Designing a minibinder against a cyanobacterial DUF3368 protein

A patch of exposed methionine, isoleucine, leucine and proline, interspersed with polar side chains and open backbone, sets a binder two chemical tasks. It has to cover the greasy surface closely, and it has to offer partners to the polar groups that it cuts off from water. That was the problem at this largely helical site on a DUF3368 domain-containing protein from Cyanobacteriota. All structures and binding effects here came from computation rather than experiment.

Target sequence: MTIVCNTSPISNLAVIGQLNLLHEVYGAIVIPYAVANEVAKISPSCSQAAMIPILPWIEIKEVKLRQTVDSLLQQQKVDLGEAEAIILAIQLNADLLIIDEQLGRSVAKQKGLKITGLLGALLEAKSKGVILQVKPIIDDLIAQARFRVSADLYSKVLSLADESSIDQ

Starting binder, 73 residues: QSYPVLIDSNSKLYVKKNGKYEKPFDVLSATQIGEDDDADIYEVRARRDGKLYVLTLKKENGKVWALKVIEEQ

The predicted pose of the binder on its target:
């Protein structure tokens, strides 16, 4: 089972001290060097991000299809991290790509990749009993990692997790 | 000589010497400094008991080994 992850799910979880959640839900993940380089930029202010290169359950792999990455950057206006994550997922025949950015998600789906996002990973974590509640983690992401979620999506995710408030 | 490394769910780094895990390190940074066959070599800056350390770690096939542990200053 091969899981590829883009920058924002990793960096957001690292900022709130919940990076191990990806380990518990997925076992191991793979990231391209572009993603590793982006995460390194927050390492001085984020201790979990500093650990990422040496975590035994995170593998950093080279994208070998460089012309394909370059073409994707030109055609689809995704950033380098997204492009490398998508192409690495194709290169490895990944079972899942964890990606939040709207354009990158659309491109990945168009190329036949199975995708999820950070909120989907949280729902999976609760489903597997890795976490008790999704709401506190989403609230930490909003408060500490500047994670943006619409009120409608927030309510929908809590409803899917069976964590809707009767009192509002 | 190389020593097994364990990284726990709280991101604490343990080195096993003489059959026992020592007090953990808090990692400050990890920089890839090379490759050796199928292994990646990292320089890791860390803190333990208020002191600074530089570790040389080898990451290979999902396992991590400490090749060198040096107290700085």
């Amino acid at each position: 089972m091969t899981i590829v992850c883009n920058t924002s799910p990793i960096s957001n979880l690292a900022v709130i001290g919940q990076l191990n959640l990806l380990h518990e839900v997925y076992g191991a993940i793979v990231i391209p060097y572009a993603v590793a380089n982006e995460v390194a930029k927050i390492s001085p202010s984020c201790s979990q991000a500093a650990m990422i290169p040496i975590l035994p359950w995170i593998e950093i792999k080279e994208v070998k299809l460089r012309q394909t990455v370059d073409s994707l950057l030109q055609q689809q206006k995704v950033d380098l991290g997204e492009a490398e994550a998508i192409i690495l997922a194709i290169q490895l025949n990944a079972d899942l790509l964890i990606i939040d950015e709207q354009l990158g998600r659309s491109v990945a789906k168009q190329k036949g990749l199975k995708i999820t996002g950070l909120l989907g990973a949280l729902l999976e974590a609760k489903s597997k009993g890795v976490i008790l509640q999704v709401k506190p983690i989403i609230d930490d992401l909003i408060a500490q990692a500047r994670f943006r979620v619409s009120a409608d999506l927030y309510s929908k995710v809590l409803s899917l997790a069976d964590e809707s408030s009767i009192d509002q | 000589q190389s020593y097994p490394v364990l990284i726990d769910s709280n991101s604490k780094l343990y080195v096993k010497k003489n059959g026992k895990y020592e007090k953990p390190f808090d990692v400050l940074s990890a920089t890839q400094i090379g490759e050796d066959d199928d292994a990646d070599i990292y320089e890791v800056r860390a803190r333990r008991d208020g002191k600074l350390y530089v570790l040389t770690l080898k990451k290979e096939n999902g396992k991590v080994w400490a090749l060198k542990v040096i107290e700085e200053q």

The starting binder met the site mainly through its beta strands. Its I7 lay against target M51, I54 and L55, while V27 covered target M51, A30 met target P53, and V44 and L57 rested on target I54. Binder Y42 touched target P53 and I54 and hydrogen bonded to the proline's backbone, and binder K59 bonded to the backbone of target P53, L55 and I58. Each design below was made from, and compared with, the best design so far.

1. G62W gave a predicted loss. The glycine, in a binder loop, only grazed target P56, and tryptophan did no more despite its size. Binder V27 picked up a contact with target A50, so the contacts did not explain the decline. Possibly the loop needed glycine's flexibility, or the large ring had nowhere to bury itself. The starting design stayed in place.

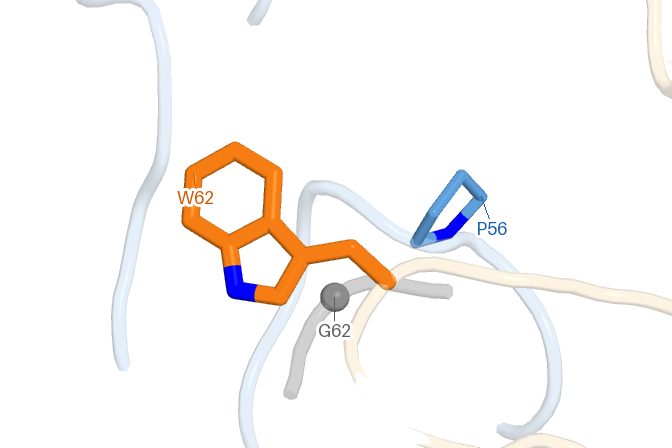
Binder substitution G62W beside target P56, with the old side chain in gray, the new one in orange and the target residue in blue. Only one of the repeated predictions is pictured each time, with dashes for its possible hydrogen bonds; the text goes by what most predictions agree on, which may be fewer bonds.

2. S9N+Q32E produced a predicted gain. At loop position 9, asparagine lay against target N20 just as serine had. On strand 3, the glutamine had scarcely reached target Y33, whereas glutamate pressed against it and formed a hydrogen bond, and binder V27 also reached target A50. A carboxylate is a good acceptor for a tyrosine hydroxyl, which offers a plausible explanation, but neither substitution was tested alone. Both were carried forward.

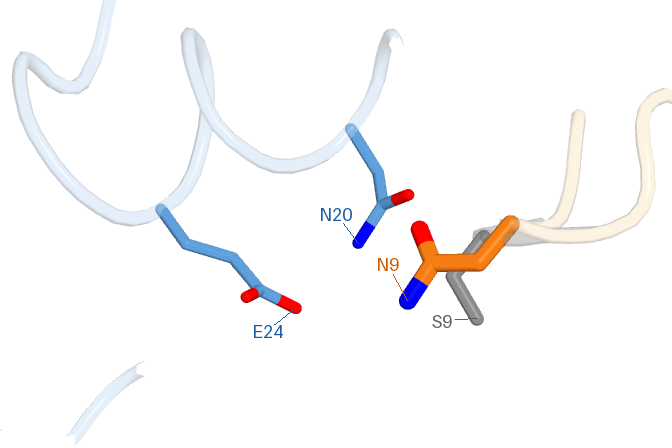
Binder substitution S9N with target N20 and E24.

3. With A30L+K59M came a large predicted loss. Beforehand, A30 on strand 3 sat against target P53, and K59 on strand 5 bonded to the target backbone while lying along target I54. Afterwards the binder could not be placed reliably. Methionine cannot donate lysine's hydrogen bonds, and leucine may have been too big for the alanine's space, so either could have been responsible. The pair was dropped.

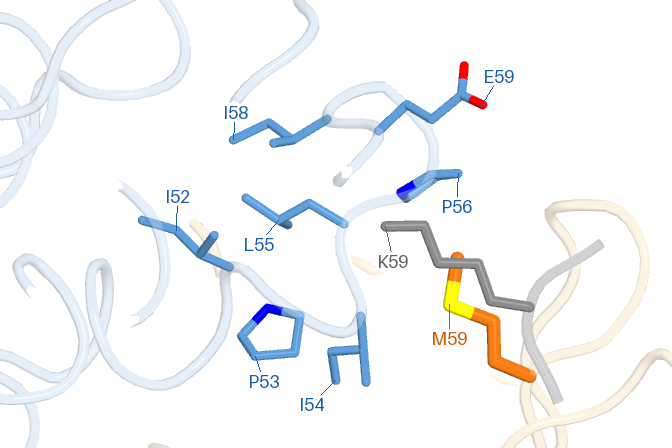
Binder substitution K59M with target residues including P53, I54, L55 and I58.

4. S11G+E32F led to a predicted loss. Serine on strand 2 had hydrogen bonded to target Q48, while glycine merely brushed target M51. Phenylalanine gave up the glutamate's bond to target Y33 and found no lasting contact of its own, so placing one aromatic ring near another did not make them stack. The missing polar interactions probably mattered, though their shares could not be separated. Neither substitution was kept.

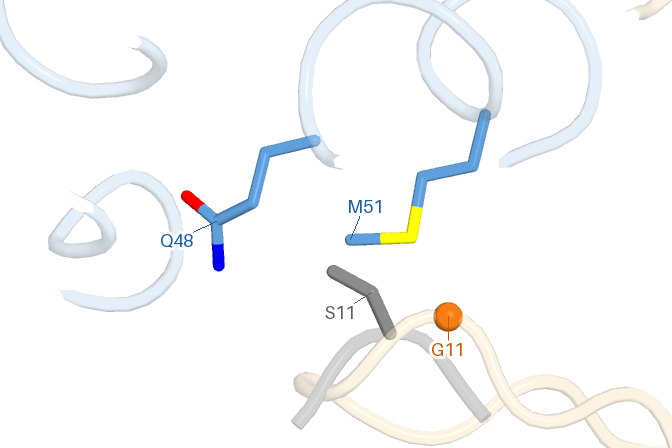
Binder substitution S11G with target Q48 and M51.

5. The result of S11E was a predicted gain. Glutamate traded the serine's hydrogen bond to target Q48 for packing along target S47 and Q48. The neighboring binder loop also changed its contacts: N9 left target N20, while N10 settled against target L19 and L55 and hydrogen bonded to target W57. The benefit may therefore have been partly indirect, with the longer side chain helping to seat the loop. E11 joined the best design so far.

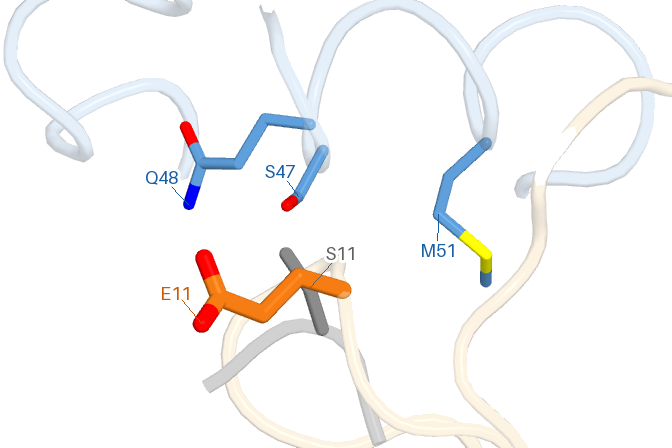
Binder substitution S11E with target S47, Q48 and M51.

6. K63H left predicted binding about level. Lysine and histidine at this strand 6 position each made only glancing contact with target P56. With so little of either residue engaged, the change in shape and charge presumably had little to act on. K63 was retained.

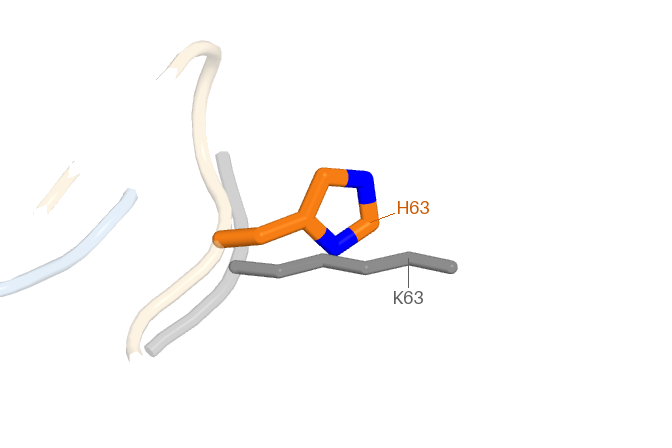
Binder substitution K63H, with no target residue near enough to be drawn.

7. N10W+A30V brought a large predicted loss. Binder N10 had nestled among target L19, Q48, L55 and W57, and A30 had met target P53, but the variant had no dependable bound arrangement to examine. Both substitutions added bulk where a smaller residue already touched the target. Crowding was thus a reasonable suspicion, though it could not be assigned to either position, and both were discarded.

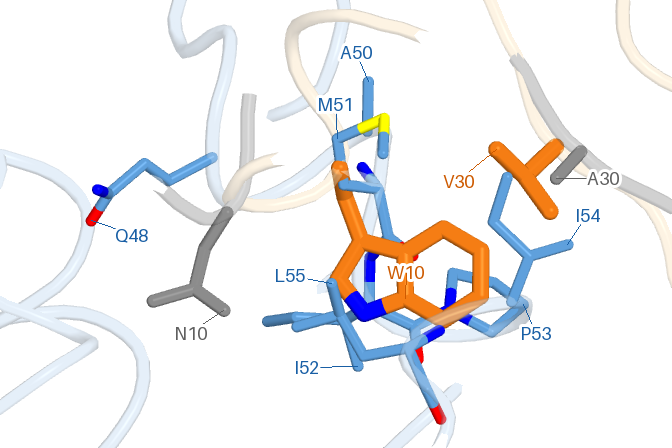
Binder substitutions N10W+A30V laid onto the earlier design's pose, with target residues including Q48, M51, P53 and L55.

8. For K59R, the outcome was a predicted loss. Arginine preserved the hydrogen bonds to the backbone of target P53, L55 and I58 and added a salt bridge to target E59. However, it lacked the lysine's packing against target I54, binder V44 also came away from that isoleucine, and binder N10 lost target L19. Accommodating the broad guanidinium group may have loosened the nonpolar fit by more than the salt bridge could repay. Lysine stayed.

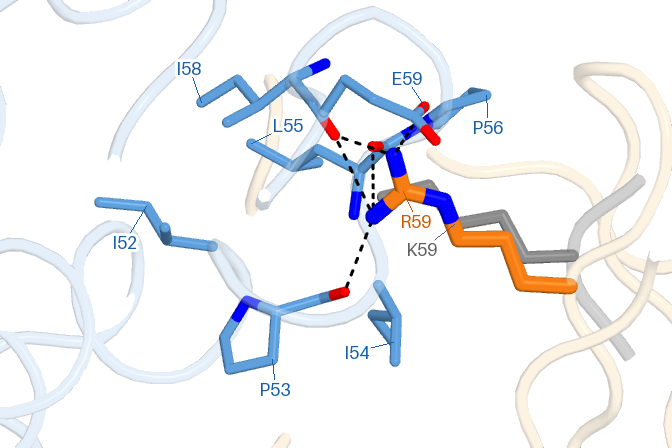
Binder substitution K59R with target residues including P53, I54, L55, I58 and E59.

9. E35K yielded a predicted gain. The glutamate on strand 3 had no persistent contact with the target, and lysine only skimmed target Y33, although binder E32 now showed renewed packing against that tyrosine. Replacing a negative charge near E32 with a positive one may have steadied this edge of the interface, but such modest contact changes left the cause uncertain. K35 was carried forward.

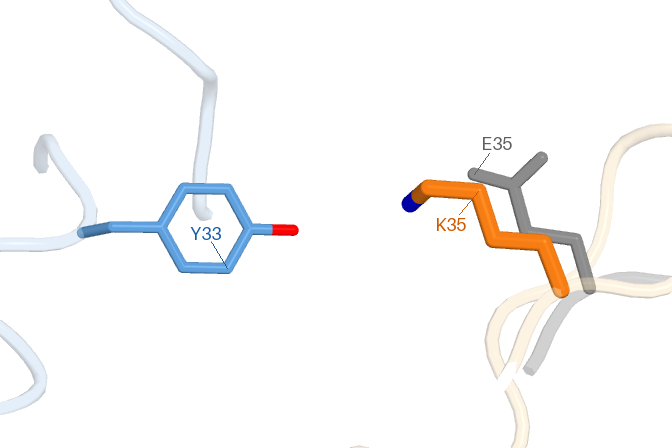
Binder substitution E35K with target Y33.

10. N9Y caused a large predicted loss. Binder N9 had been making a backbone hydrogen bond with target Q48. Tyrosine instead lay against target N20 and H23 and bonded to the histidine, and binder K35 gained a bond to target Y33. Meanwhile, binder N10 lost its packing with target L19 and L55 and its bond to target W57. The ring seemed to have won its own contacts by pulling its neighbor out of place, and it was not adopted.

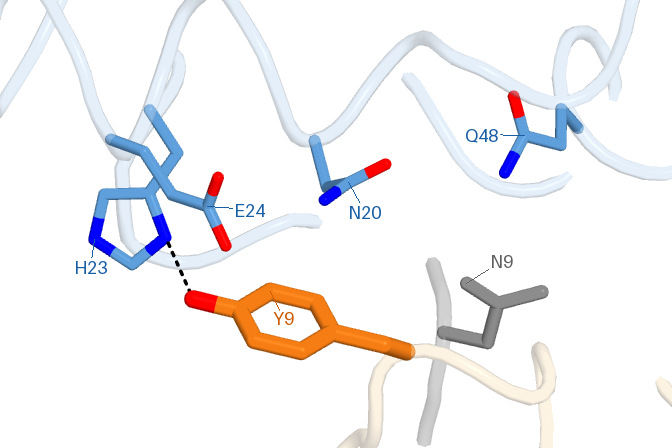
Binder substitution N9Y with target N20, H23, E24 and Q48.

11. E11N also registered a large predicted loss. Asparagine touched target Q48, as glutamate had, and added target M51, while binder N9 returned to target N20. However, binder I7 and N10 both separated from target L55, N10 left target L19, and binder D40 came close to the similarly charged target E59. This pattern suggested a shift in how the binder sat once position 11 was shorter and neutral. Glutamate remained.

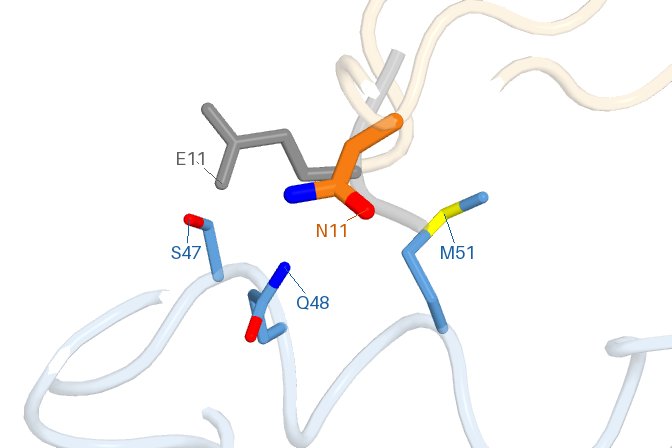
Binder substitution E11N with target S47, Q48 and M51.

12. Making N10T resulted in a predicted loss. Where asparagine had fitted among target L19, Q48, L55 and W57 and bonded to the tryptophan, threonine only brushed target Q48 and M51. New hydrogen bonds from binder N9 to target N20 and from binder K35 to target Y33 did not compensate. Threonine is polar and similar in size, but its branched shape and shorter reach probably could not reproduce the amide's geometry. N10 was kept.

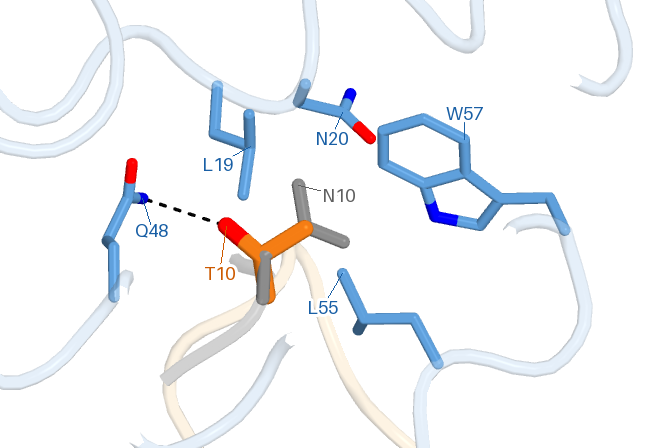
Binder substitution N10T with target L19, N20, Q48, L55 and W57.

13. A30W ended in a large predicted loss. Alanine's methyl group had rested on target P53, and with tryptophan there the model gave no trustworthy placement of the binder. The designs carrying leucine or valine here had behaved the same way, but this time position 30 was changed alone. The simplest inference was that strand 3 ran too close to the target to admit a bulky side chain. Alanine stayed.

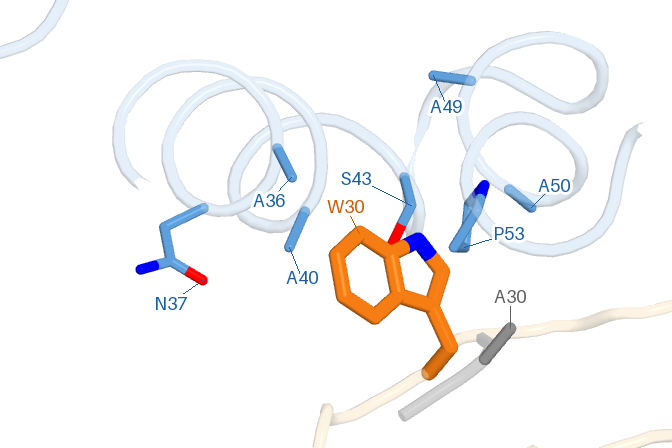
Binder substitution A30W with target residues including A36, N37, A40, A50 and P53.

14. N10W+V27F came out as a large predicted loss. On strand 3, phenylalanine kept the valine's contacts with target A50 and M51 and extended to target I54. Tryptophan, however, held none of the asparagine's contacts, binder I7 lifted off target M51 and L55, and the backbone bond between binder N9 and target Q48 disappeared. New contacts, including a bond from binder E11 to target S47, did not offset this. A poor fit at position 10 seemed likely, but V27F could have contributed, and both were dropped.

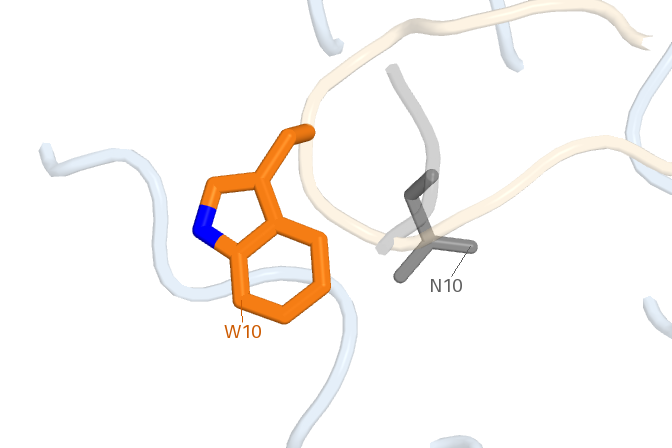
Binder substitution N10W, with the old binder laid onto the new pose and no target residue near enough to be drawn.

15. From N9K+E11G came a predicted loss. Lysine lay against target N20 in place of the asparagine's backbone bond with target Q48, and glycine exchanged the glutamate's packing on that glutamine for a faint touch of target M51. Binder V27 and A30 reached target I54, but N10 again lost target L19 and L55 and its bond to target W57. Either flanking substitution could have unseated it, and neither was retained.

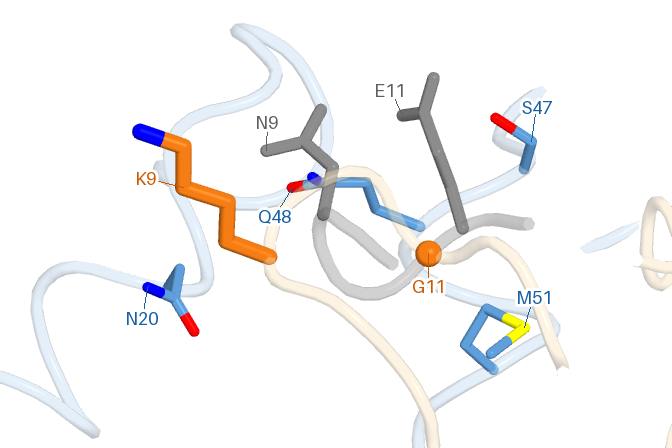
Binder substitutions N9K+E11G with target N20, S47, Q48 and M51.

16. E11G+K16F showed a large predicted loss. Glycine once more left target Q48 and hardly reached target M51, and binder N10 shed the same contacts as in the previous design. That repetition supported a role for E11 in positioning the loop. Position 16, in another binder loop, had no stable target contact as lysine or phenylalanine, so the contacts did not explain why this loss was larger. The best design so far was unchanged.

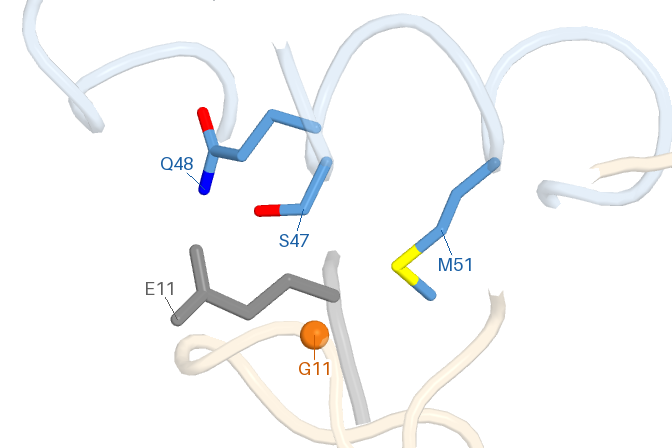
Binder substitution E11G with target S47, Q48 and M51.

17. L57M delivered a predicted gain. Leucine and methionine on strand 5 both lay against target I54, but the variant added hydrogen bonds from binder E11 to target S47 and from binder K35 to target Y33. Each bond had also appeared in losing designs, so neither guaranteed improvement. The flexible, unbranched methionine may have let them form while the rest of the interface stayed seated. M57 was carried forward.

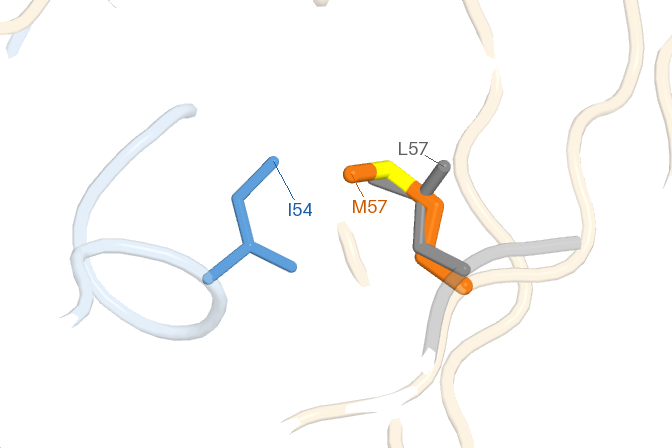
Binder substitution L57M with target I54.

18. Y42T gave a predicted loss. Tyrosine on strand 4 had covered target P53 and I54 and bonded to the proline's backbone, whereas threonine kept only the isoleucine contact. Binder L13 also reached target I54, without making up the difference. Both side chains carry a hydroxyl, but threonine's was presumably too close to its own strand to span the gap. Y42 remained.

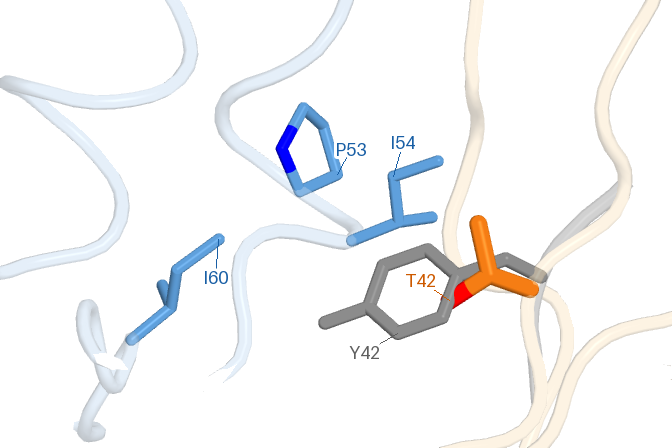
Binder substitution Y42T with target P53, I54 and I60.

The best design overall was design 17, which carried S9N+S11E+Q32E+E35K+L57M. It showed a large predicted gain over the start, and its interface was modelled with confidence.

Final binder: QSYPVLIDNNEKLYVKKNGKYEKPFDVLSATEIGKDDDADIYEVRARRDGKLYVLTMKKENGKVWALKVIEEQ

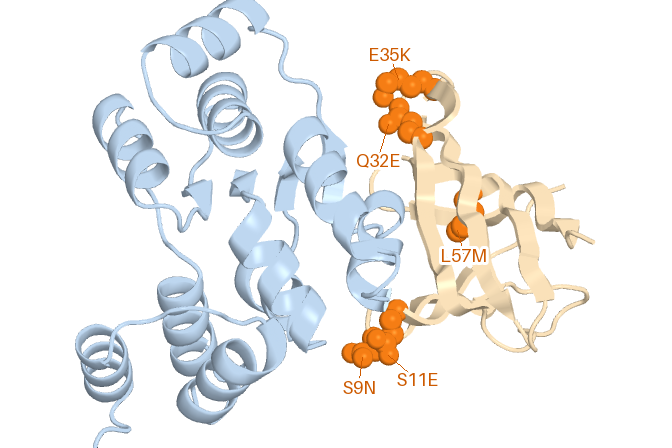
The whole final complex, with the target in pale blue, the binder in pale orange and the side chains that differ from the start as orange spheres.

The predictions favored a close nonpolar cover over target M51, P53, I54 and L55, supplied by binder I7, V27, A30, V44 and M57. Methionine did better than leucine at position 57, and every design that enlarged A30 fared much worse. Alongside that cover, they favored side chains that could both pack and donate hydrogen bonds to the target backbone, namely tyrosine at binder position 42 and lysine at 59.

Around this center, the preferred binder residues were polar: asparagine at 10 to bond with target W57 and fit against target L19 and L55, asparagine at 9 beside it, and glutamate at 11 along target S47 and Q48. Binder E32 and K35 provided hydrogen bonds to target Y33. The changes to avoid were added bulk at binder positions 9, 10 and 30, shorter side chains at 11 and 42, and any new contact, even a salt bridge, that came at the price of the packing around binder N10.